A binder for this site on the lactose/cellobiose-specific IIA subunit of a Bacillales phosphotransferase system faces a mixed chemical surface. The target's helices present a phenylalanine, glycines and alanines among acidic and basic side chains, so nonpolar surface must be covered without leaving nearby charges buried and unpaired. All structures and binding effects described here are inferred by computation rather than observed.

Target sequence: MVSETIEISPEDIFGLIALSGDAKASYHQAMLLMQEGKKEEAEAAVVAGDATLKEAHAIQTKFVTLEAQGKSATVGVLMVHAQDHLMNTILVKEMLGYMMNMQNEINELKGMDQQ

Starting minibinder, 94 residues: SRERERLETLKSYLRREVELLKENADIEGVKRESAIDIAIVVILLVELFGEEIKDDEEFDSLFDSAVKVLKRLLKGDPEKDRLIDEMRREVRRV

In the starting model, binder helix 1 runs from target E11 past F14 and A18 to D22, and the following loop reaches target H28 and L32. Binder helix 2 returns past target K24, H85 and H81 to F14 and P10. Each mutant is made from, and compared with, the best design so far, called the reference.

Binding to the target under Y13H/E17W is predicted to be impaired. In the reference, these helix 1 residues both lie against target F14 and A18, and binder Y13 also covers target G15. The mutant cannot be placed reliably on the target. A smaller ring at 13 may cover too little, or tryptophan at 17 may crowd the site, but the two effects are not separated.

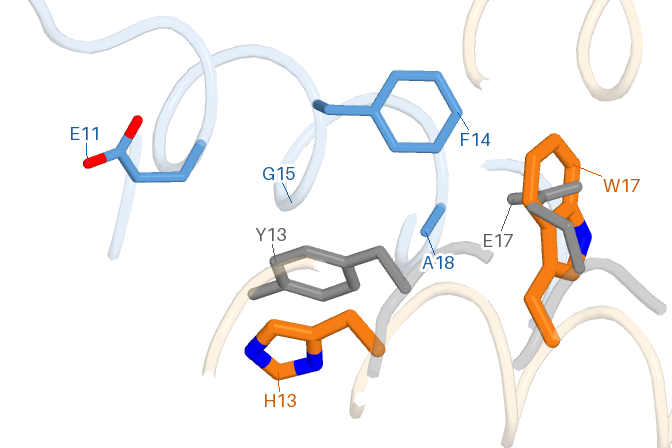
Y13H/E17W laid onto the reference pose, with old side chains in gray, new ones in orange and target E11, F14, G15 and A18 in blue. In every panel, a dashed line is a polar contact in that particular model; a bond that most other predictions lack is treated as absent in the text.

Following L20I/V41L, the binder is predicted to bind more strongly, and this mutant becomes the reference. Position 20 in helix 1 still meets target D22, and position 41 in helix 2 still meets target F14. Elsewhere, binder E17 and D37 lose contact with target F14, and binder L44 with target L78. The longer leucine may fit the phenyl ring better, although the contacts do not explain the gain or assign it to either mutation.

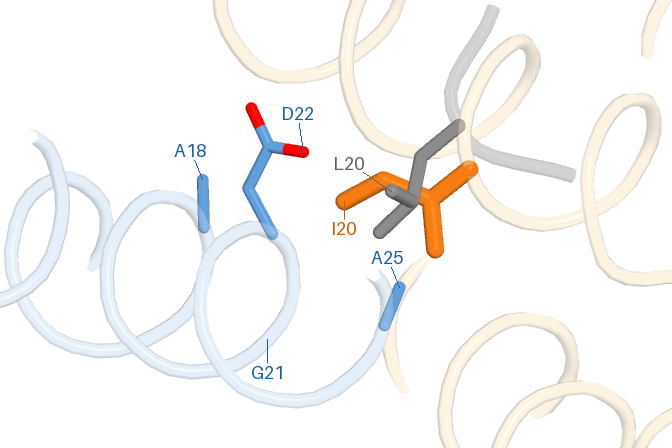
L20I beside target A18, G21, D22 and A25.

Modelled binding after E17L improves, and the mutation is carried forward. The binder's glutamate touches only target A18, whereas leucine touches both A18 and F14. Replacing a carboxylate with hydrocarbon probably lowers the cost of excluding water from this nonpolar patch.

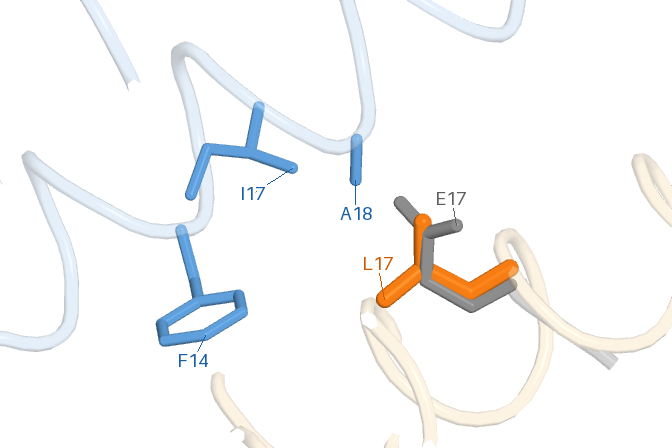
E17L with target F14, I17 and A18.

The change I20L/L41I/F63Y gives a far looser predicted hold on the target. In the reference, binder I20 rests on target G21 and D22, binder L41 rests on target F14, and F63 in binder helix 3 makes no lasting target contact. The mutant has no dependable bound arrangement. The two isomer swaps suggest that side-chain branching matters, but an effect of F63Y on the binder's fold cannot be excluded.

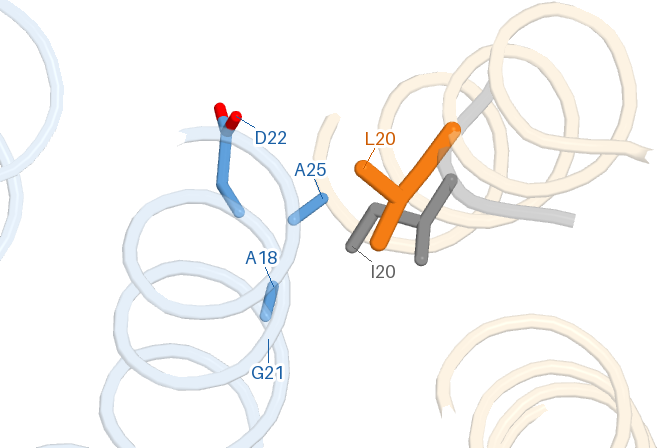
I20L near target A18, G21, D22 and A25.

Binding under L41Y is predicted to be severely impaired. The leucine's contact with target F14 gives way to a complex with no well-defined geometry. Although aromatic rings can pack favorably together, tyrosine is probably too bulky or too polar for this position.

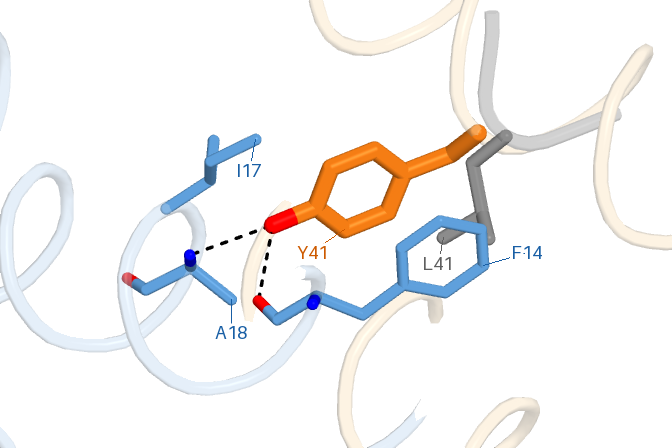
L41Y with target F14, I17 and A18.

Following R6N/T9R, the binder is expected to bind much more weakly. Both helix 1 positions still touch target E11, but the salt bridge from binder R6 disappears and the new R9 does not replace it. A positive charge one turn along the helix may lack the geometry to pair with the carboxylate, though neither mutation is tested alone.

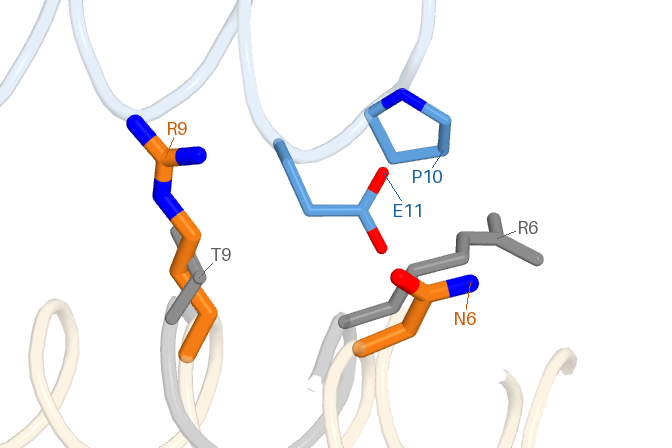
R6N/T9R beside target P10 and E11.

Computed binding after L10K deteriorates sharply. Binder L10 lies against target P10 and E11, and the lysine mutant finds no reliable placement. Despite the neighboring acid, this helix 1 position appears to need nonpolar packing, perhaps because an ammonium group here would be partly buried.

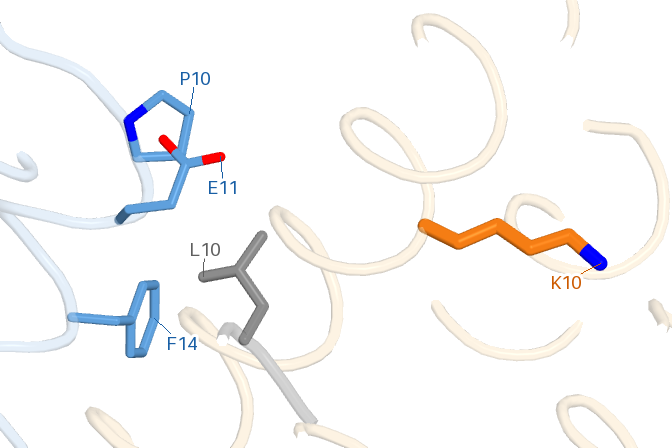
L10K overlaid on the reference pose, with target P10, E11 and F14.

With L17K, the modelled hold on the target is far looser. Lysine retains the contact with target A18 but loses the leucine's contact with target F14. Both charges tried at binder position 17 fare worse than leucine, which points to a preference for hydrocarbon on this patch.

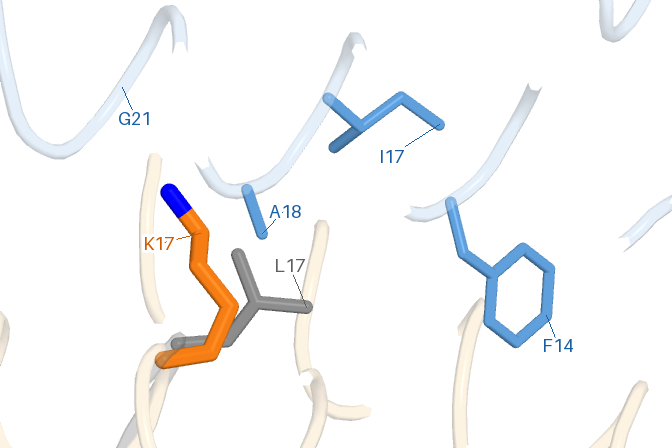
L17K with target F14, I17, A18 and G21.

Binding under V30I is predicted to be improved, making this mutant the reference. Near the start of helix 2, valine only grazes target K24 and H28, while isoleucine sits against K24, A25 and H28. Binder N24 also gains a hydrogen bond to target Q29. The added carbon plausibly fills a gap and helps seat the adjacent loop.

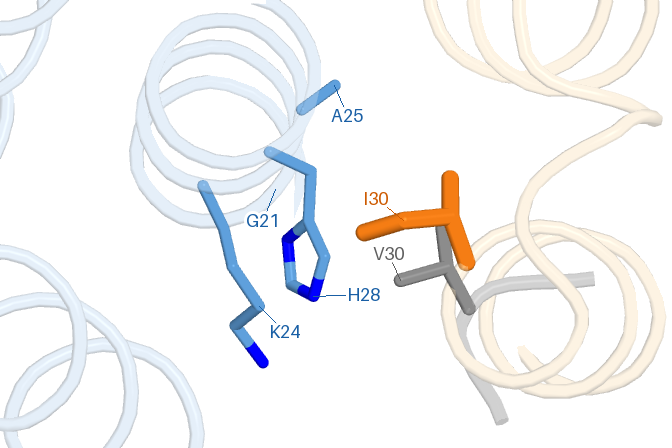
V30I among target G21, K24, A25 and H28.

Following I30V/L41V, predicted binding is much weaker. Binder V30 keeps target A25 and H28 but loses K24. Binder V41 still touches target F14, yet binder L17 and I40 no longer do. New contacts from binder L10, D37 and L44 to target F14, H85 and L78, respectively, evidently do not compensate. The result agrees with the benefit of isoleucine at 30, while the share due to L41V remains uncertain.

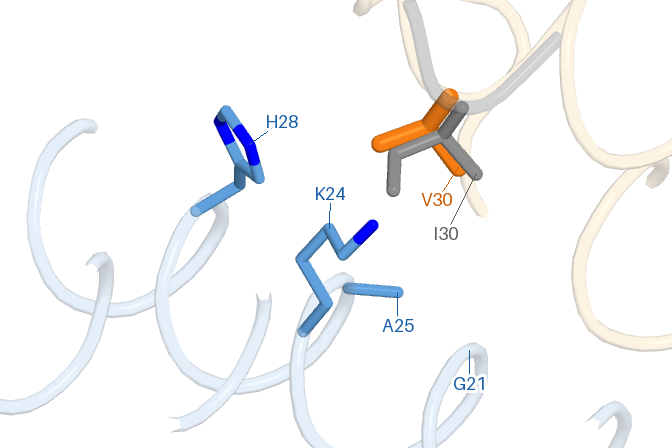
I30V among target G21, K24, A25 and H28.

Modelled binding after R16A/L41E deteriorates greatly, and no trustworthy complex emerges. Alanine cannot form the salt bridge that binder R16 makes with target D22, and glutamate puts a charge where binder L41 meets target F14. Either could account for the loss.

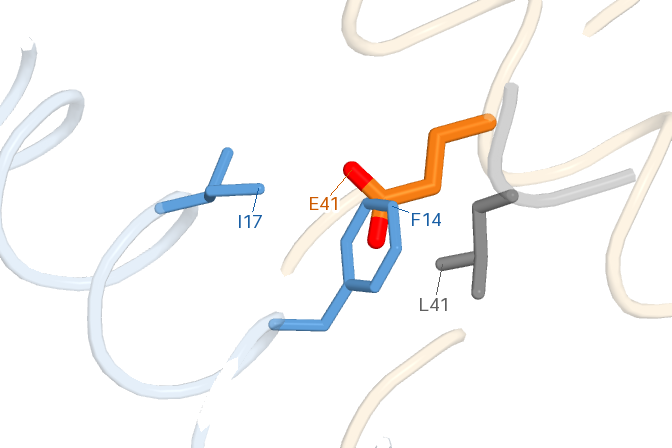
L41E superimposed on the reference pose, with target F14 and I17.

The change I40L/L44Y/F63Y leaves the predicted hold far looser. Binder I40 and L44 both contact target F14 in the reference, while binder F63 has no stable target partner. The mutant's position on the target is unresolved. Altered packing around the target's ring is a possible cause, but F63Y, which also appears in an earlier large loss, is another.

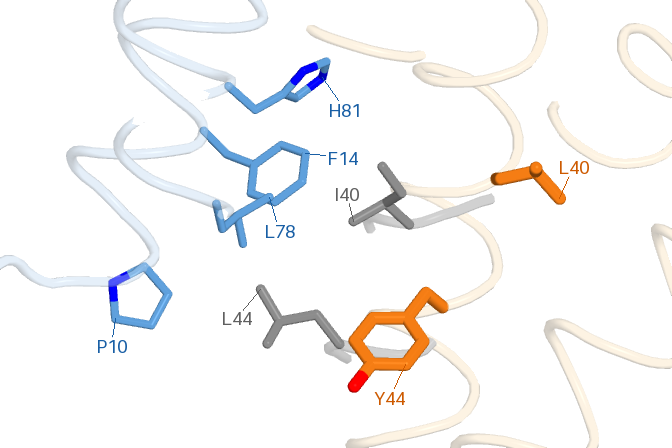
I40L/L44Y laid onto the reference pose, with target P10, F14, L78 and H81.

Binding under R6L/I30L/D37L is computed to be heavily impaired, with no settled binding mode. Leucine can supply neither the salt bridge from binder R6 to target E11 nor the hydrogen bonds from binder D37 to target H81 and H85. At position 30 it reshapes the side chain facing target K24, A25 and H28. Unpaired polar groups are a likely penalty, although the individual contributions are unknown.

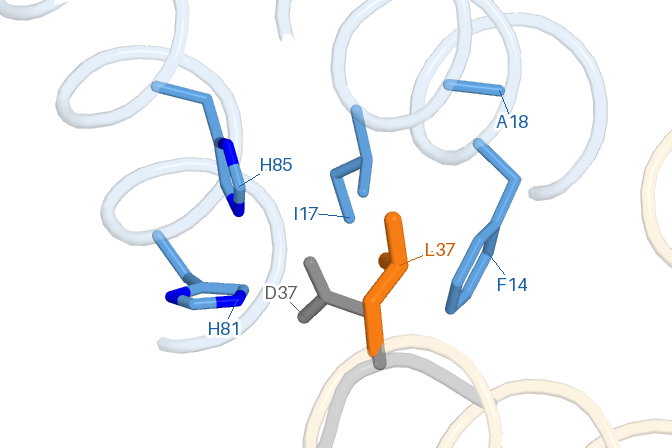
D37L overlaid on the reference pose, with target F14, I17, H81 and H85.

Following T9I/E19R/L44Y, the binder is predicted to bind more strongly, and all three mutations enter the reference. Binder I9 keeps the contact with target E11. Binder position 19, previously without a steady partner, forms a salt bridge with target D22, placing a complementary charge where there was a like one. Binder Y44 extends beyond target F14 to P10 and L78. In addition, binder L10 gains target F14 and binder R16 settles against target A18 and D22, while binder L17 loses target F14. The new ion pair and the broader ring may both help, and tyrosine at 44 is at least tolerated in this combination.

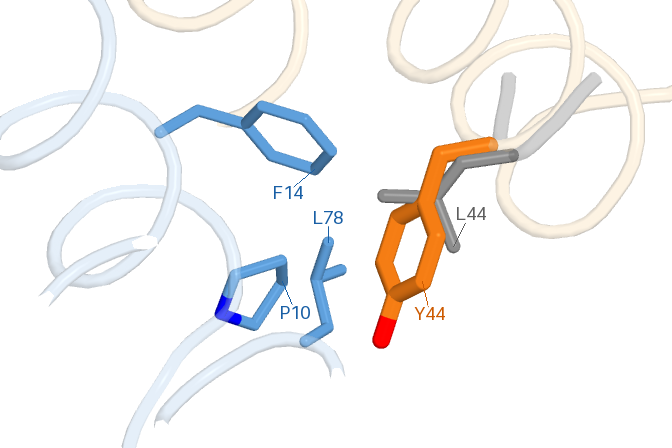
L44Y with target P10, F14 and L78.

Computed binding after I36L/L48E remains comparable, so the reference is unchanged. In helix 2, position 36 goes from no consistent contact to a marginal one with target H81, and position 48 gives up target P10. Binder L10 also loses target P10, and binder Y44 loses target L78. These contacts may contribute little, unless I36L offsets their loss.

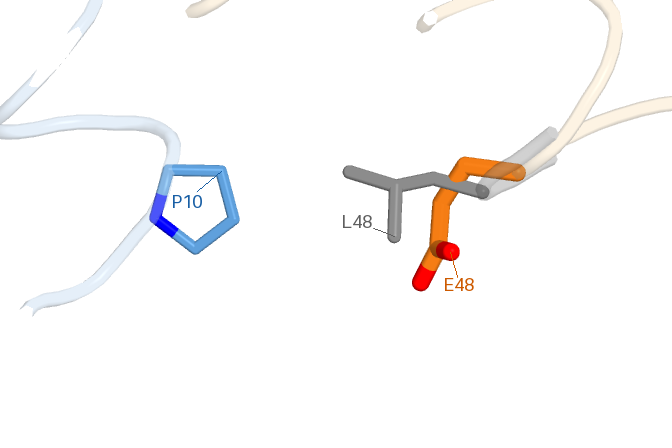
L48E beside target P10.

With L17G, the expected hold on the target is much looser. Leucine touches only target A18 in the current reference, and glycine makes no persistent contact. The size of the effect suggests more than a lost contact, since glycine can also leave a cavity and destabilize a helix.

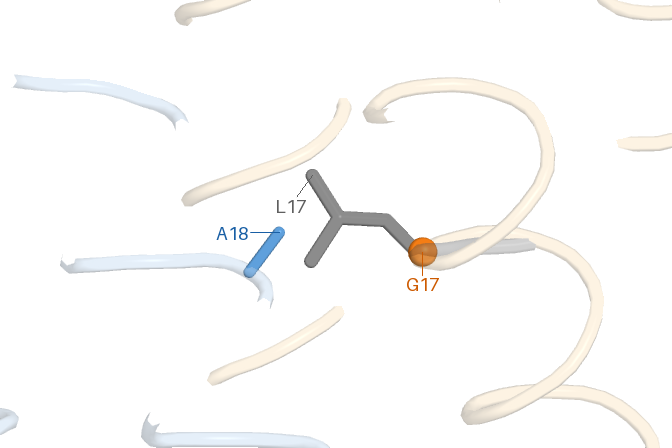
L17G beside target A18.

Binding under I27K/L48A is predicted to be strongly impaired. In the reference, binder loop residue I27 lies on target H28 and L32, and binder L48 on target P10, but the mutant cannot be located with confidence. Because the I36L/L48E mutant tolerates losing the P10 contact, the charge at 27 is the likelier cause, although it is not isolated.

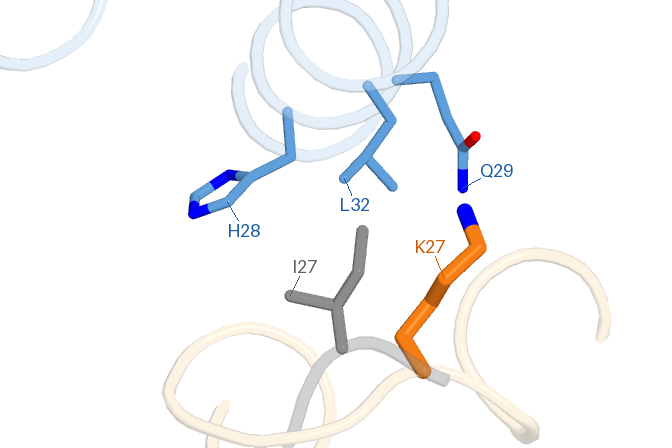
I27K laid onto the reference pose, with target H28, Q29 and L32.

Following R16H, the binder is modelled to bind far more weakly, and its placement becomes uncertain. Binder R16 stretches across target A18 and L19 and forms a salt bridge with target D22. Histidine is shorter and mostly uncharged at neutral pH, so it probably reproduces neither the packing nor the ion pair.

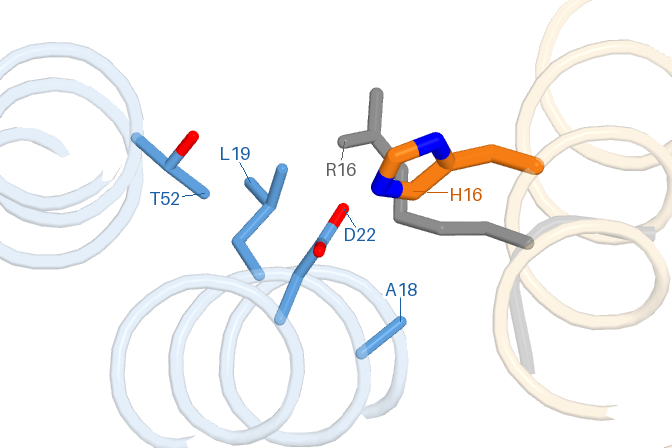
R16H superimposed on the reference pose, with target A18, L19, D22 and T52.

Predicted binding after Y13F deteriorates severely. Binder Y13 covers target F14, G15 and A18, and removing only its hydroxyl leaves no reliable bound structure. No hydrogen bond from that hydroxyl to the target is identified, so the contacts do not explain this result.

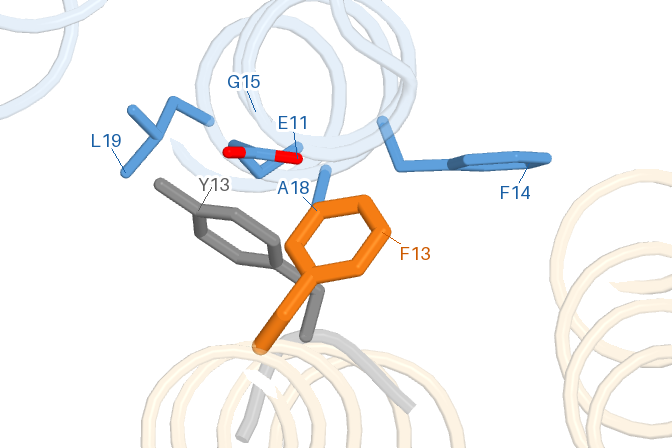
Y13F overlaid on the reference pose, with target E11, F14, G15, A18 and L19.

The best design overall carries T9I/E17L/E19R/L20I/V30I/V41L/L44Y. It is predicted to bind far better than the starting minibinder, and its interface is modelled with confidence.

Final sequence: SRERERLEILKSYLRRLVRILKENADIEGIKRESAIDIAILVIYLVELFGEEIKDDEEFDSLFDSAVKVLKRLLKGDPEKDRLIDEMRREVRRV

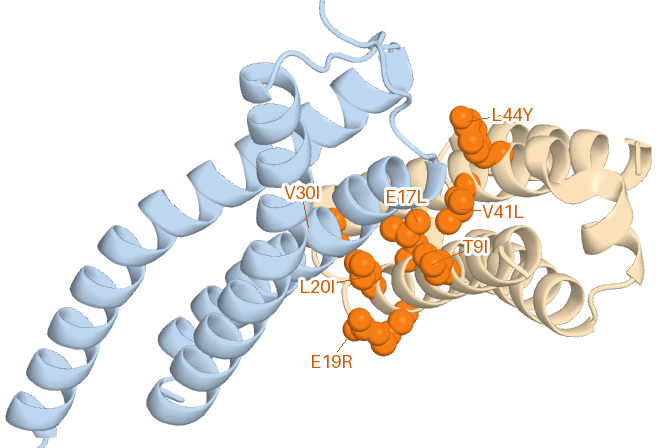
The final complex, with the target in pale blue, the binder in pale orange and side chains that differ from the start as orange spheres.

The predictions favor a binder that surrounds target F14 and its neighbors with closely fitted, largely nonpolar side chains: L10, Y13 and L17 from helix 1, and I40, L41 and Y44 from helix 2. A second nonpolar group, binder I27 and I30, covers the region around target H28. Polar partners complete the interface, with binder R6 paired to target E11, binder R16 and R19 to target D22, binder E33 to target K24, and binder D37 to target H81 and H85. E33 is never varied, and several of the others change only in combination, so their individual weights are uncertain. Binder position 48 appears more permissive.

The predictions disfavor lysine at binder position 10, charge or glycine at 17, tyrosine at 41, histidine at 16 and even phenylalanine at 13. With less certainty, they also argue against placing a charge at 27 or 41 and against removing the charged side chains at 6 and 37.